# Editing a minibinder against a thermonuclease family protein

The target is a thermonuclease family protein from Rhodospirillales.

Target sequence: MTIIMMTSAYATDTLTGQVTHVRDGDTIVVSGQPIRLQGLHAPELADPGGPEAARFMRTLVGGRIVTCTLTGERSYDRMIGVCSIDHHDIAAALVRAGLGRDCPRFSGGRYAEDEQPEAQRMPLPGYCVSR

Starting binder: QQSAAQAFRNLYENNRGAFNRFMAKLKQQNSALYRRMRRSMRRGKWDEKEAEEFMIAYVLYVFDLRGWRRRRRRRAQ

A model of the two together, with the target as the first chain:
């Protein structure tokens, strides 16, 4: 019996697959694996703005093949990653649409220039700016 | 579940700057769709099919899918 000791988690950190479900604006399901989009804050589905963010993401990614670079970290049942369609970052699109915010602690500022002035009204969780 | 019509209305109301930039680009790059959207918005009425169409146009604009939808032309050299 060969023990394959975490080789998938260390050897590859890319997941490519079809998006079959969008949980909310910052969590998508790729080939059955929930992925939390790193460094993106989207409102919870039950909060103001949440349904719009989820619908935008569904429209963007639904039924499409995405490629995710995974960090190796997990959050509950989700892997954490940066996902793209044809090399275009889908989290950046949500932020550019005014439906999400940059979460700088985890993005390193990756989405700061995509952020819309109107999105400033959206509360940013404390963990996005604190160390 | 939120309807498409409500989602697009909320987009407009809560993202005026982003929406206005989108409309300006749409006027330049797809004036027929621009006029249809202007007309529907002035009436304050659109059904689910229209809302879906308008949302898709916004998604394409934001994601810059123009390059993705238009296959790259082969270079002569």
């Amino acid at each position: 019996m060969t023990i394959i000791m975490m080789t998938s988690a260390y050897a590859t950190d890319t997941l490519t697959g079809q998006v079959t479900h969008v949980r909310d604006g910052d969590t998508i399901v790729v080939s059955g694996q929930p992925i939390r989009l790193q460094g993106l804050h989207a409102p919870e589905l039950a909060d103001p703005g949440g349904p719009e963010a989820a619908r935008f993401m569904r429209t963007l990614v639904g039924g499409r093949i995405v490629t995710c670079t995974l960090t190796g970290e997990r959050s509950y049942d989700r892997m954490i990653g940066v996902c793209s369609i044809d090399h275009h970052d889908i989290a950046a699109a949500l932020v550019r649409a005014g439906l999400g915010r940059d979460c700088p602690r985890f993005s390193g500022g990756r989405y700061a220039e995509d952020e819309q002035p109107e999105a400033q009204r959206m509360p940013l969780p404390g963990y996005c700016v604190s160390r | 579940q939120q309807s498409a019509a409500q989602a697009f209305r909320n987009l407009y109301e809560n993202n005026r700057g982003a929406f206005n930039r989108f409309m300006a680009k749409l006027k330049q790059q797809n004036s027929a769709l621009y006029r249809r959207m202007r007309r529907s918005m002035r009436r304050g009425k659109w059904d689910e099919k229209e809302a879906e169409e308008f949302m898709i146009a916004y998604v394409l604009y934001v994601f810059d899918l123009r390059g993705w939808r238009r296959r790259r032309r082969r270079r002569a050299q």

All structures and binding outcomes here are computer predictions, not measurements.

## 1. N14E/A18H/V62W/F63Y

Binder Asn14 hydrogen-bonds through its backbone to target Arg121, and Ala18 touches target Gln116. Binder Val62 and Phe63 cover a largely hydrophobic target patch including Phe56, Leu60 and Ala93.

The predicted effect on binding is strongly unfavorable, so the start remains the parent sequence. No reliable complex emerges. Larger rings may crowd the patch, though any of the edits could be responsible.

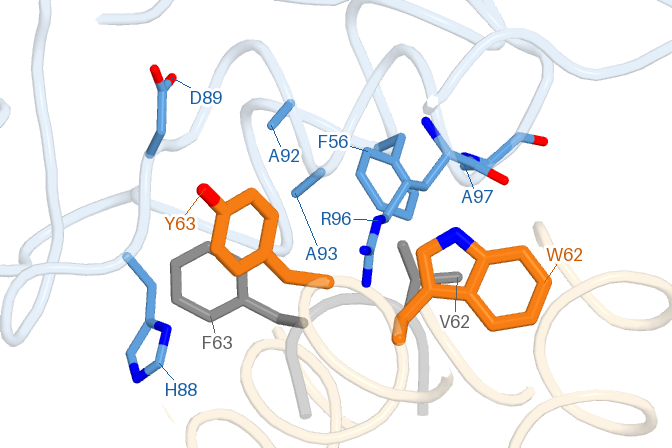
F63Y and V62W (old side chains gray, new orange) beside target residues (blue) including Phe56, His88 and Ala93. These views use one predicted model apiece and draw its polar contacts as dashes; a bond that most other predictions lack is treated as absent in the text.

## 2. S3N/R21E

Binder Ser3 grazes target Arg55, while Arg21 hydrogen-bonds to target Gln116.

Predicted affinity turns out much lower, and the mutant is dropped. Its placement is uncertain, but glutamate could be repelled by target Glu118.

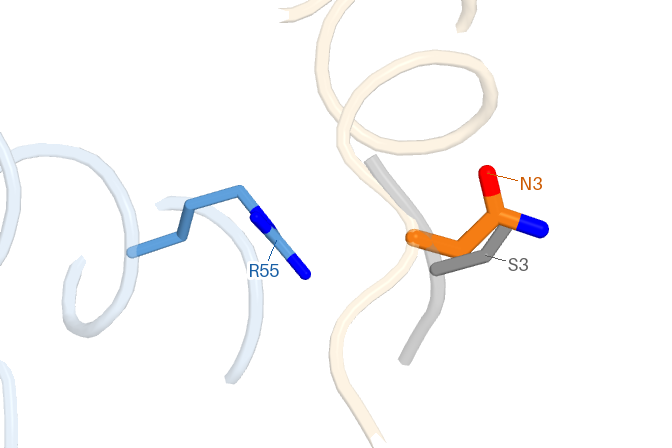
S3N overlaid on the parent's pose, near target Arg55.

## 3. A7L/Y58V

Binder Ala7 lightly touches target Glu52 and Arg55. Binder Tyr58 rests against target Phe56 and Ala97, hydrogen-bonding to the latter's backbone.

The modelled interaction loses much of its strength, and the parent sequence stays. There is no dependable pose; valine may be too short to replace the ring.

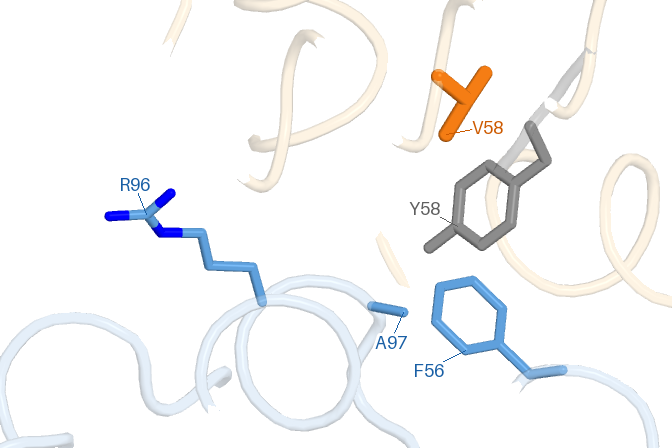
Y58V with target Phe56, Arg96 and Ala97.

## 4. S3T/A18V

Ser3, in the binder's opening loop, brushes target Arg55. Ala18, in its second helix, meets target Gln116.

The computed effect is strongly favorable, and both edits enter the parent sequence. The new residues keep the same partners, so the contacts do not explain the gain. Valine may fill the space beside target Gln116 better.

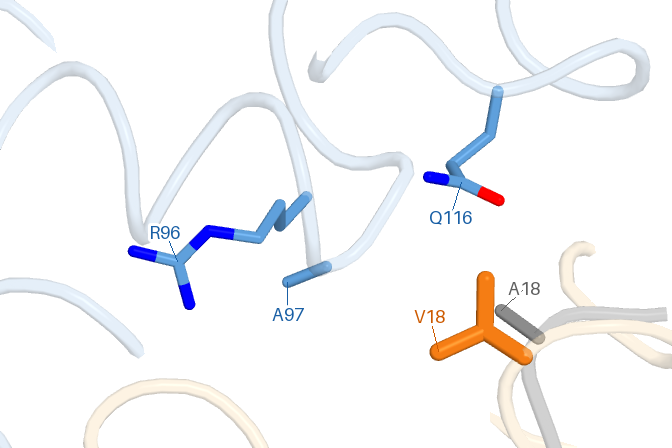
A18V with target Arg96, Ala97 and Gln116.

## 5. N14Q/R21L

Binder Asn14 now skims target Glu118 and Arg121, and Arg21 still hydrogen-bonds to target Gln116.

Predicted affinity falls steeply, and neither edit is kept. No trustworthy pose results, though leucine's inability to make that hydrogen bond may contribute.

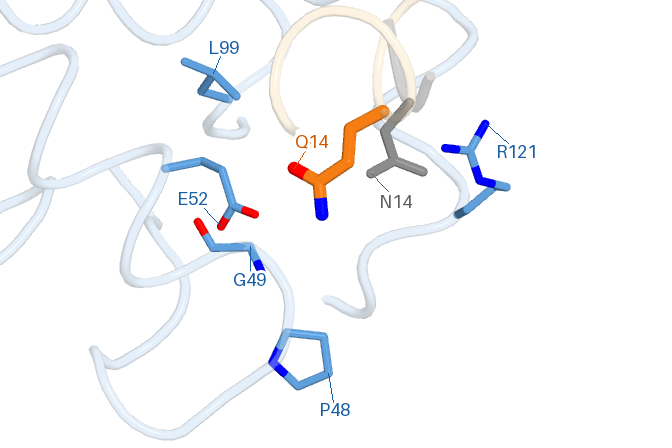
N14Q with target Glu52, Leu99 and Arg121.

## 6. A4Y/L11E/G17Q/V18A

Binder Ala4 grazes target Arg55, while Leu11 and Val18 lie against target Leu99 and Gln116, respectively. Binder Gly17's backbone hydrogen-bonds to target Glu118.

The modelled interaction is far weaker, with no settled pose, so the parent sequence stands. Putting a charge beside target Leu99 or undoing A18V could each be costly.

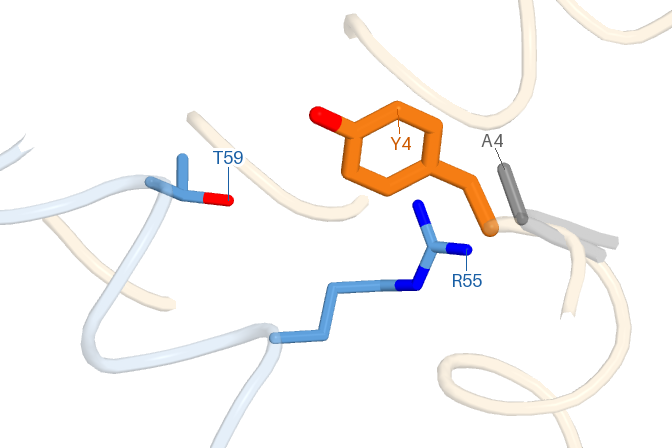
A4Y overlaid on the parent's pose, near target Arg55 and Thr59.

## 7. T3S/N10S/N15V/R66K

Binder Thr3 brushes target Arg55, Asn10 hydrogen-bonds to target Glu52, and Asn15 touches target Gly98. Binder Arg66 has no consistent partner.

The predicted effect is strongly unfavorable, and the mutant is discarded. The contacts offer no explanation: all of these persist, and binder Gln2 even gains contact with target Glu52.

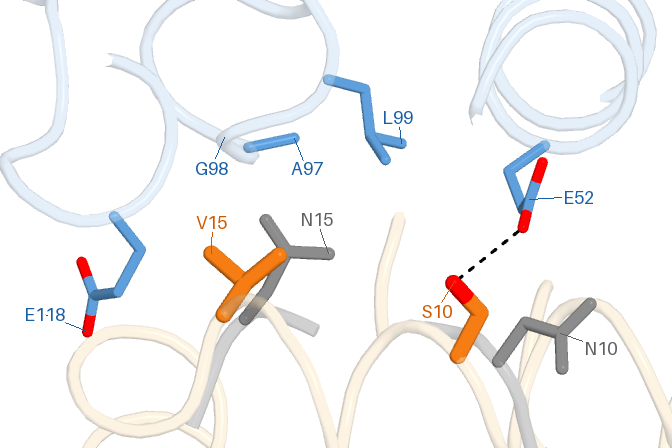
N15V and N10S with target Glu52, Gly98 and Leu99.

## 8. N14T/Y58K

Binder Asn14 sits at the fringe of target Glu118 and Arg121, while Tyr58 covers target Phe56 and Ala97.

Computed affinity is much lower, leaving the parent sequence in place. The binder cannot be placed reliably; charged lysine probably suits this nonpolar surface poorly.

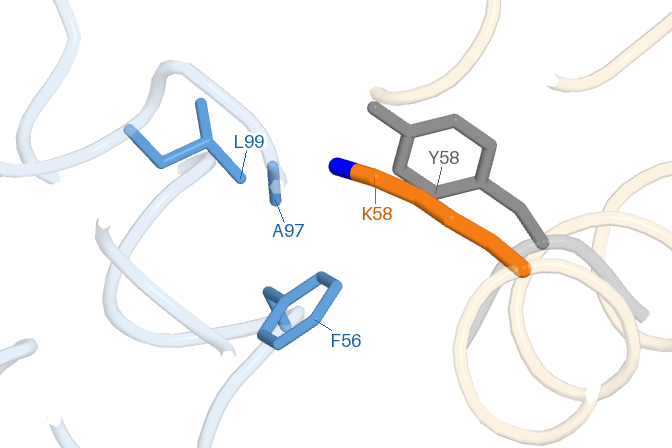
Y58K overlaid on the parent's pose, near target Phe56, Ala97 and Leu99.

## 9. R21K/V59I/F63L/R66K

Binder Arg21 bonds to target Gln116, and Val59 touches target Phe56, Thr59 and Leu60. Binder Phe63 reaches target Leu60, Ile85, His88, Ile90 and Ala93, while Arg66 lacks a regular partner.

The modelled interaction roughly keeps its strength, and the edits are not adopted. Ile59 retains valine's partners, Leu63 keeps only target His88, and neither lysine engages steadily. The lost contacts may be dispensable, or offset by the larger isoleucine.

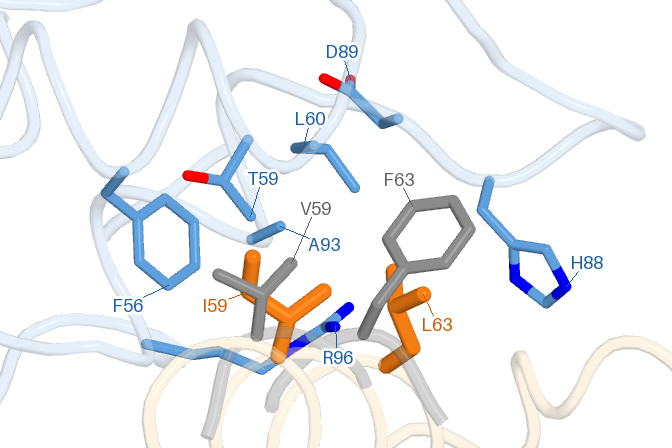
F63L and V59I with target Phe56, Thr59, Leu60 and His88.

## 10. L11F/Y58I/L65K/R66Y

Binder Leu11 meets target Leu99, and Tyr58 meets target Phe56 and Ala97. Binder Leu65 and Arg66 make no lasting target contact.

The predicted effect is heavily unfavorable, and the mutant, lacking a clear pose, is dropped. Losing the ring at position 58 is again a suspect, though not an isolated one.

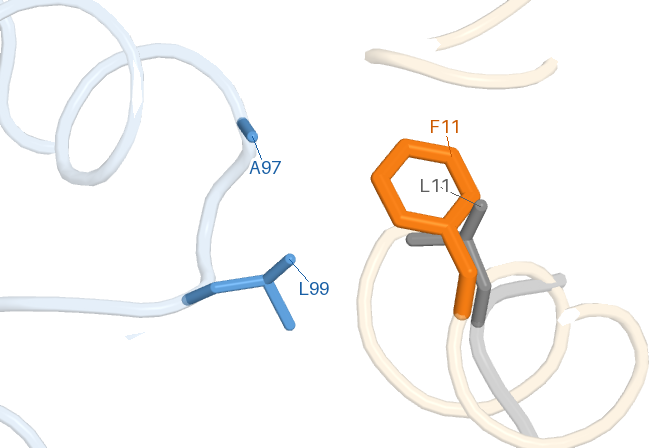
L11F overlaid on the parent's pose, near target Ala97 and Leu99.

## 11. F63L/R66E

In the binder's fourth helix, Phe63 nestles among target residues including Leu60, His88 and Ile90, while Arg66 has no fixed partner.

Predicted affinity comes out lower, so the parent sequence stays. Leu63 touches target Leu60 and His88, and Glu66 hydrogen-bonds to target His88 and the Ala93 backbone. Binder Asn15 leaves target Gly98. Since mutant 9 tolerates F63L, glutamate is the likelier liability despite its new bonds.

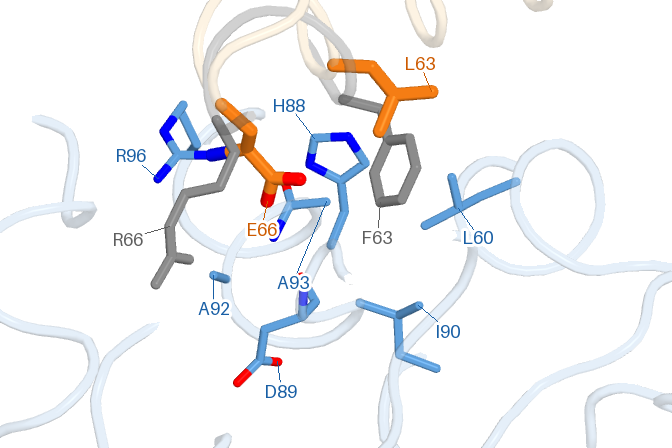
F63L and R66E with target Leu60, His88, Ala93 and Arg96.

## 12. A7F/Y58F

Binder Ala7, in the first helix, now rests on target Arg55. Binder Tyr58 touches target Phe56 and Ala97 and bonds to the Ala97 backbone.

The modelled interaction gains strength, and this mutant becomes the parent sequence. Phe7 spans target Glu52, Arg55 and Leu99, plausibly filling unused space. Phe58 keeps its packing without the hydrogen bond, suggesting that the ring matters more than the hydroxyl.

Salt bridges also form from binder Arg21 to target Glu118 and from binder Glu52 to target Arg55, while binder Leu11, Asn15 and Val59 lose some packing.

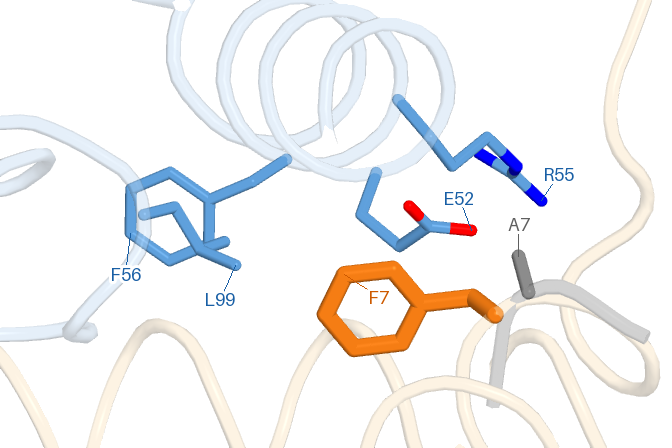
A7F with target Glu52, Arg55, Phe56 and Leu99.

## 13. V59A/R72K

Binder Val59 touches target Phe56 and Thr59; Arg72, in a binder loop, has no stable target contact.

The predicted effect is about neutral, and the parent sequence is retained. Ala59 keeps only target Phe56, while binder Val18 gains target Ala97. Position 59 seems tolerant of different nonpolar sizes.

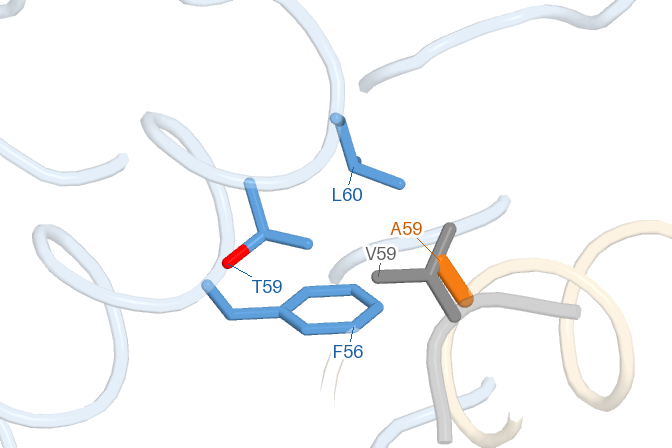
V59A with target Phe56, Thr59 and Leu60.

## 14. E48D/E52L

Binder Glu48 and Glu52, in the fourth helix, both form salt bridges with target Arg55.

Computed affinity drops sharply, and the edits are rejected. Both bridges vanish, probably because aspartate is too short and leucine is uncharged. Binder Asn14 also loses its bond to target Arg121, and Val62 its packing against target Arg96.

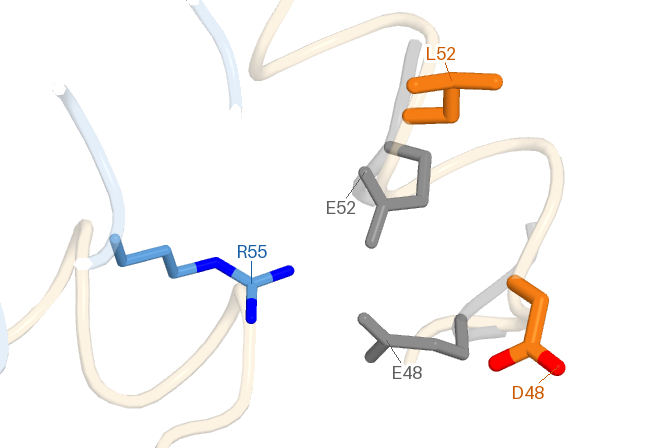
Binder edits E52L and E48D with target Arg55.

## 15. Q2I/N10S/Y61W/F63L

Binder Gln2 touches target Pro51 and hydrogen-bonds to target Glu52 and Arg55. Binder Asn10 also bonds to target Glu52, Tyr61 has no regular partner, and Phe63 meets target Leu60, His88 and Ala93.

The modelled interaction strengthens, and all four edits join the parent sequence. Ile2 lies along target Pro51, Glu52 and Arg55, keeping its backbone bond to the arginine. Ser10 preserves asparagine's bond, Trp61 stays unengaged, and Leu63 holds target Leu60 and His88.

Binder Val18 and Val59 gain target Ala97 and Leu60, respectively, while Arg21 loses its salt bridge and Leu65 leaves target Arg96. Better nonpolar packing may explain the gain, but no single edit can be credited.

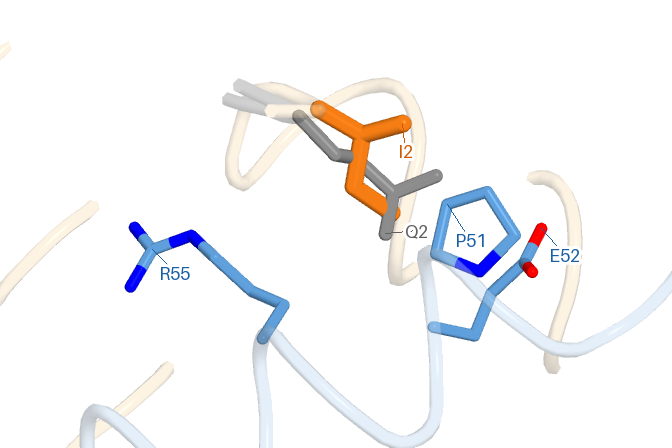
Q2I with target Pro51, Glu52 and Arg55.

## 16. V18E/M55D

Binder Val18 sits against target Ala97 and Gln116, and Met55 against target Arg55 and Thr59.

The predicted effect is strongly unfavorable, and neither edit is kept. Glu18 loses target Ala97 and lies near the like charge of target Glu118. Asp55 bridges to target Arg55, but binder Glu52 loses its own bridge. The mutant seems to add repulsion while merely trading salt bridges.

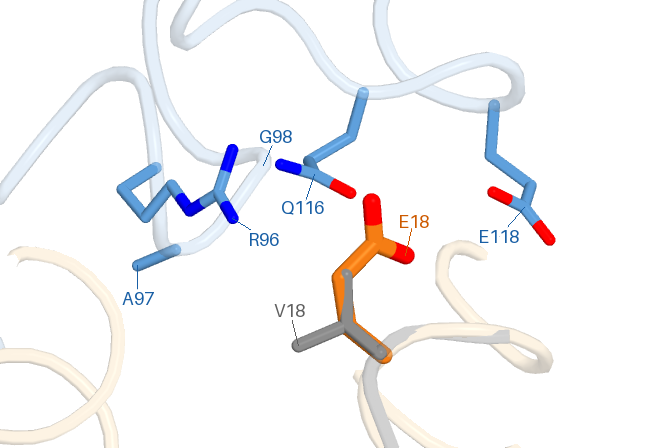
V18E with target Ala97, Gln116 and Glu118.

## What this target wants

The best design is mutant 15, predicted to bind far better than the start. It carries Q2I/S3T/A7F/N10S/A18V/Y58F/Y61W/F63L.

Final sequence: QITAAQFFRSLYENNRGVFNRFMAKLKQQNSALYRRMRRSMRRGKWDEKEAEEFMIAFVLWVLDLRGWRRRRRRRAQ

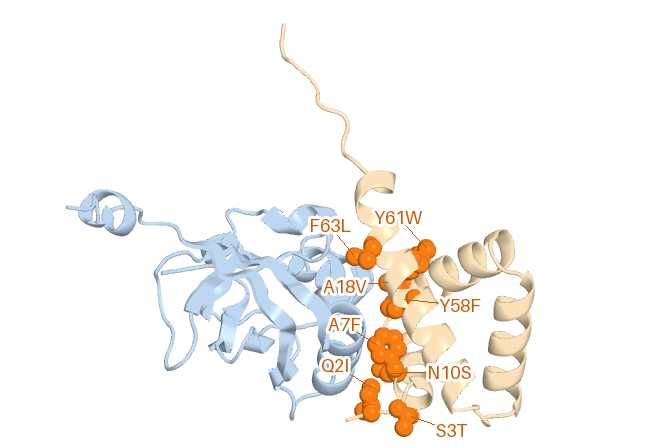
The final complex, with the target pale blue, the binder pale orange and side chains that differ from the start as orange spheres.

The predictions favor a nonpolar face over target Phe56, Leu60 and Ala97: an aromatic ring at binder position 58, modest aliphatic residues at 59 and 62, and leucine or phenylalanine at 63. Binder Ile2, Phe7 and Val18 extend that packing. Around it, they favor glutamates at binder 48 and 52 facing target Arg55, and a hydrogen-bond donor at 10 facing target Glu52.

The edits come in groups, so individual roles remain inferences. Still, the predictions argue against removing the ring at binder 58, enlarging 62 and 63 together, breaking the salt bridges to target Arg55, or placing acidic side chains at binder 18 or 21, near target Glu118.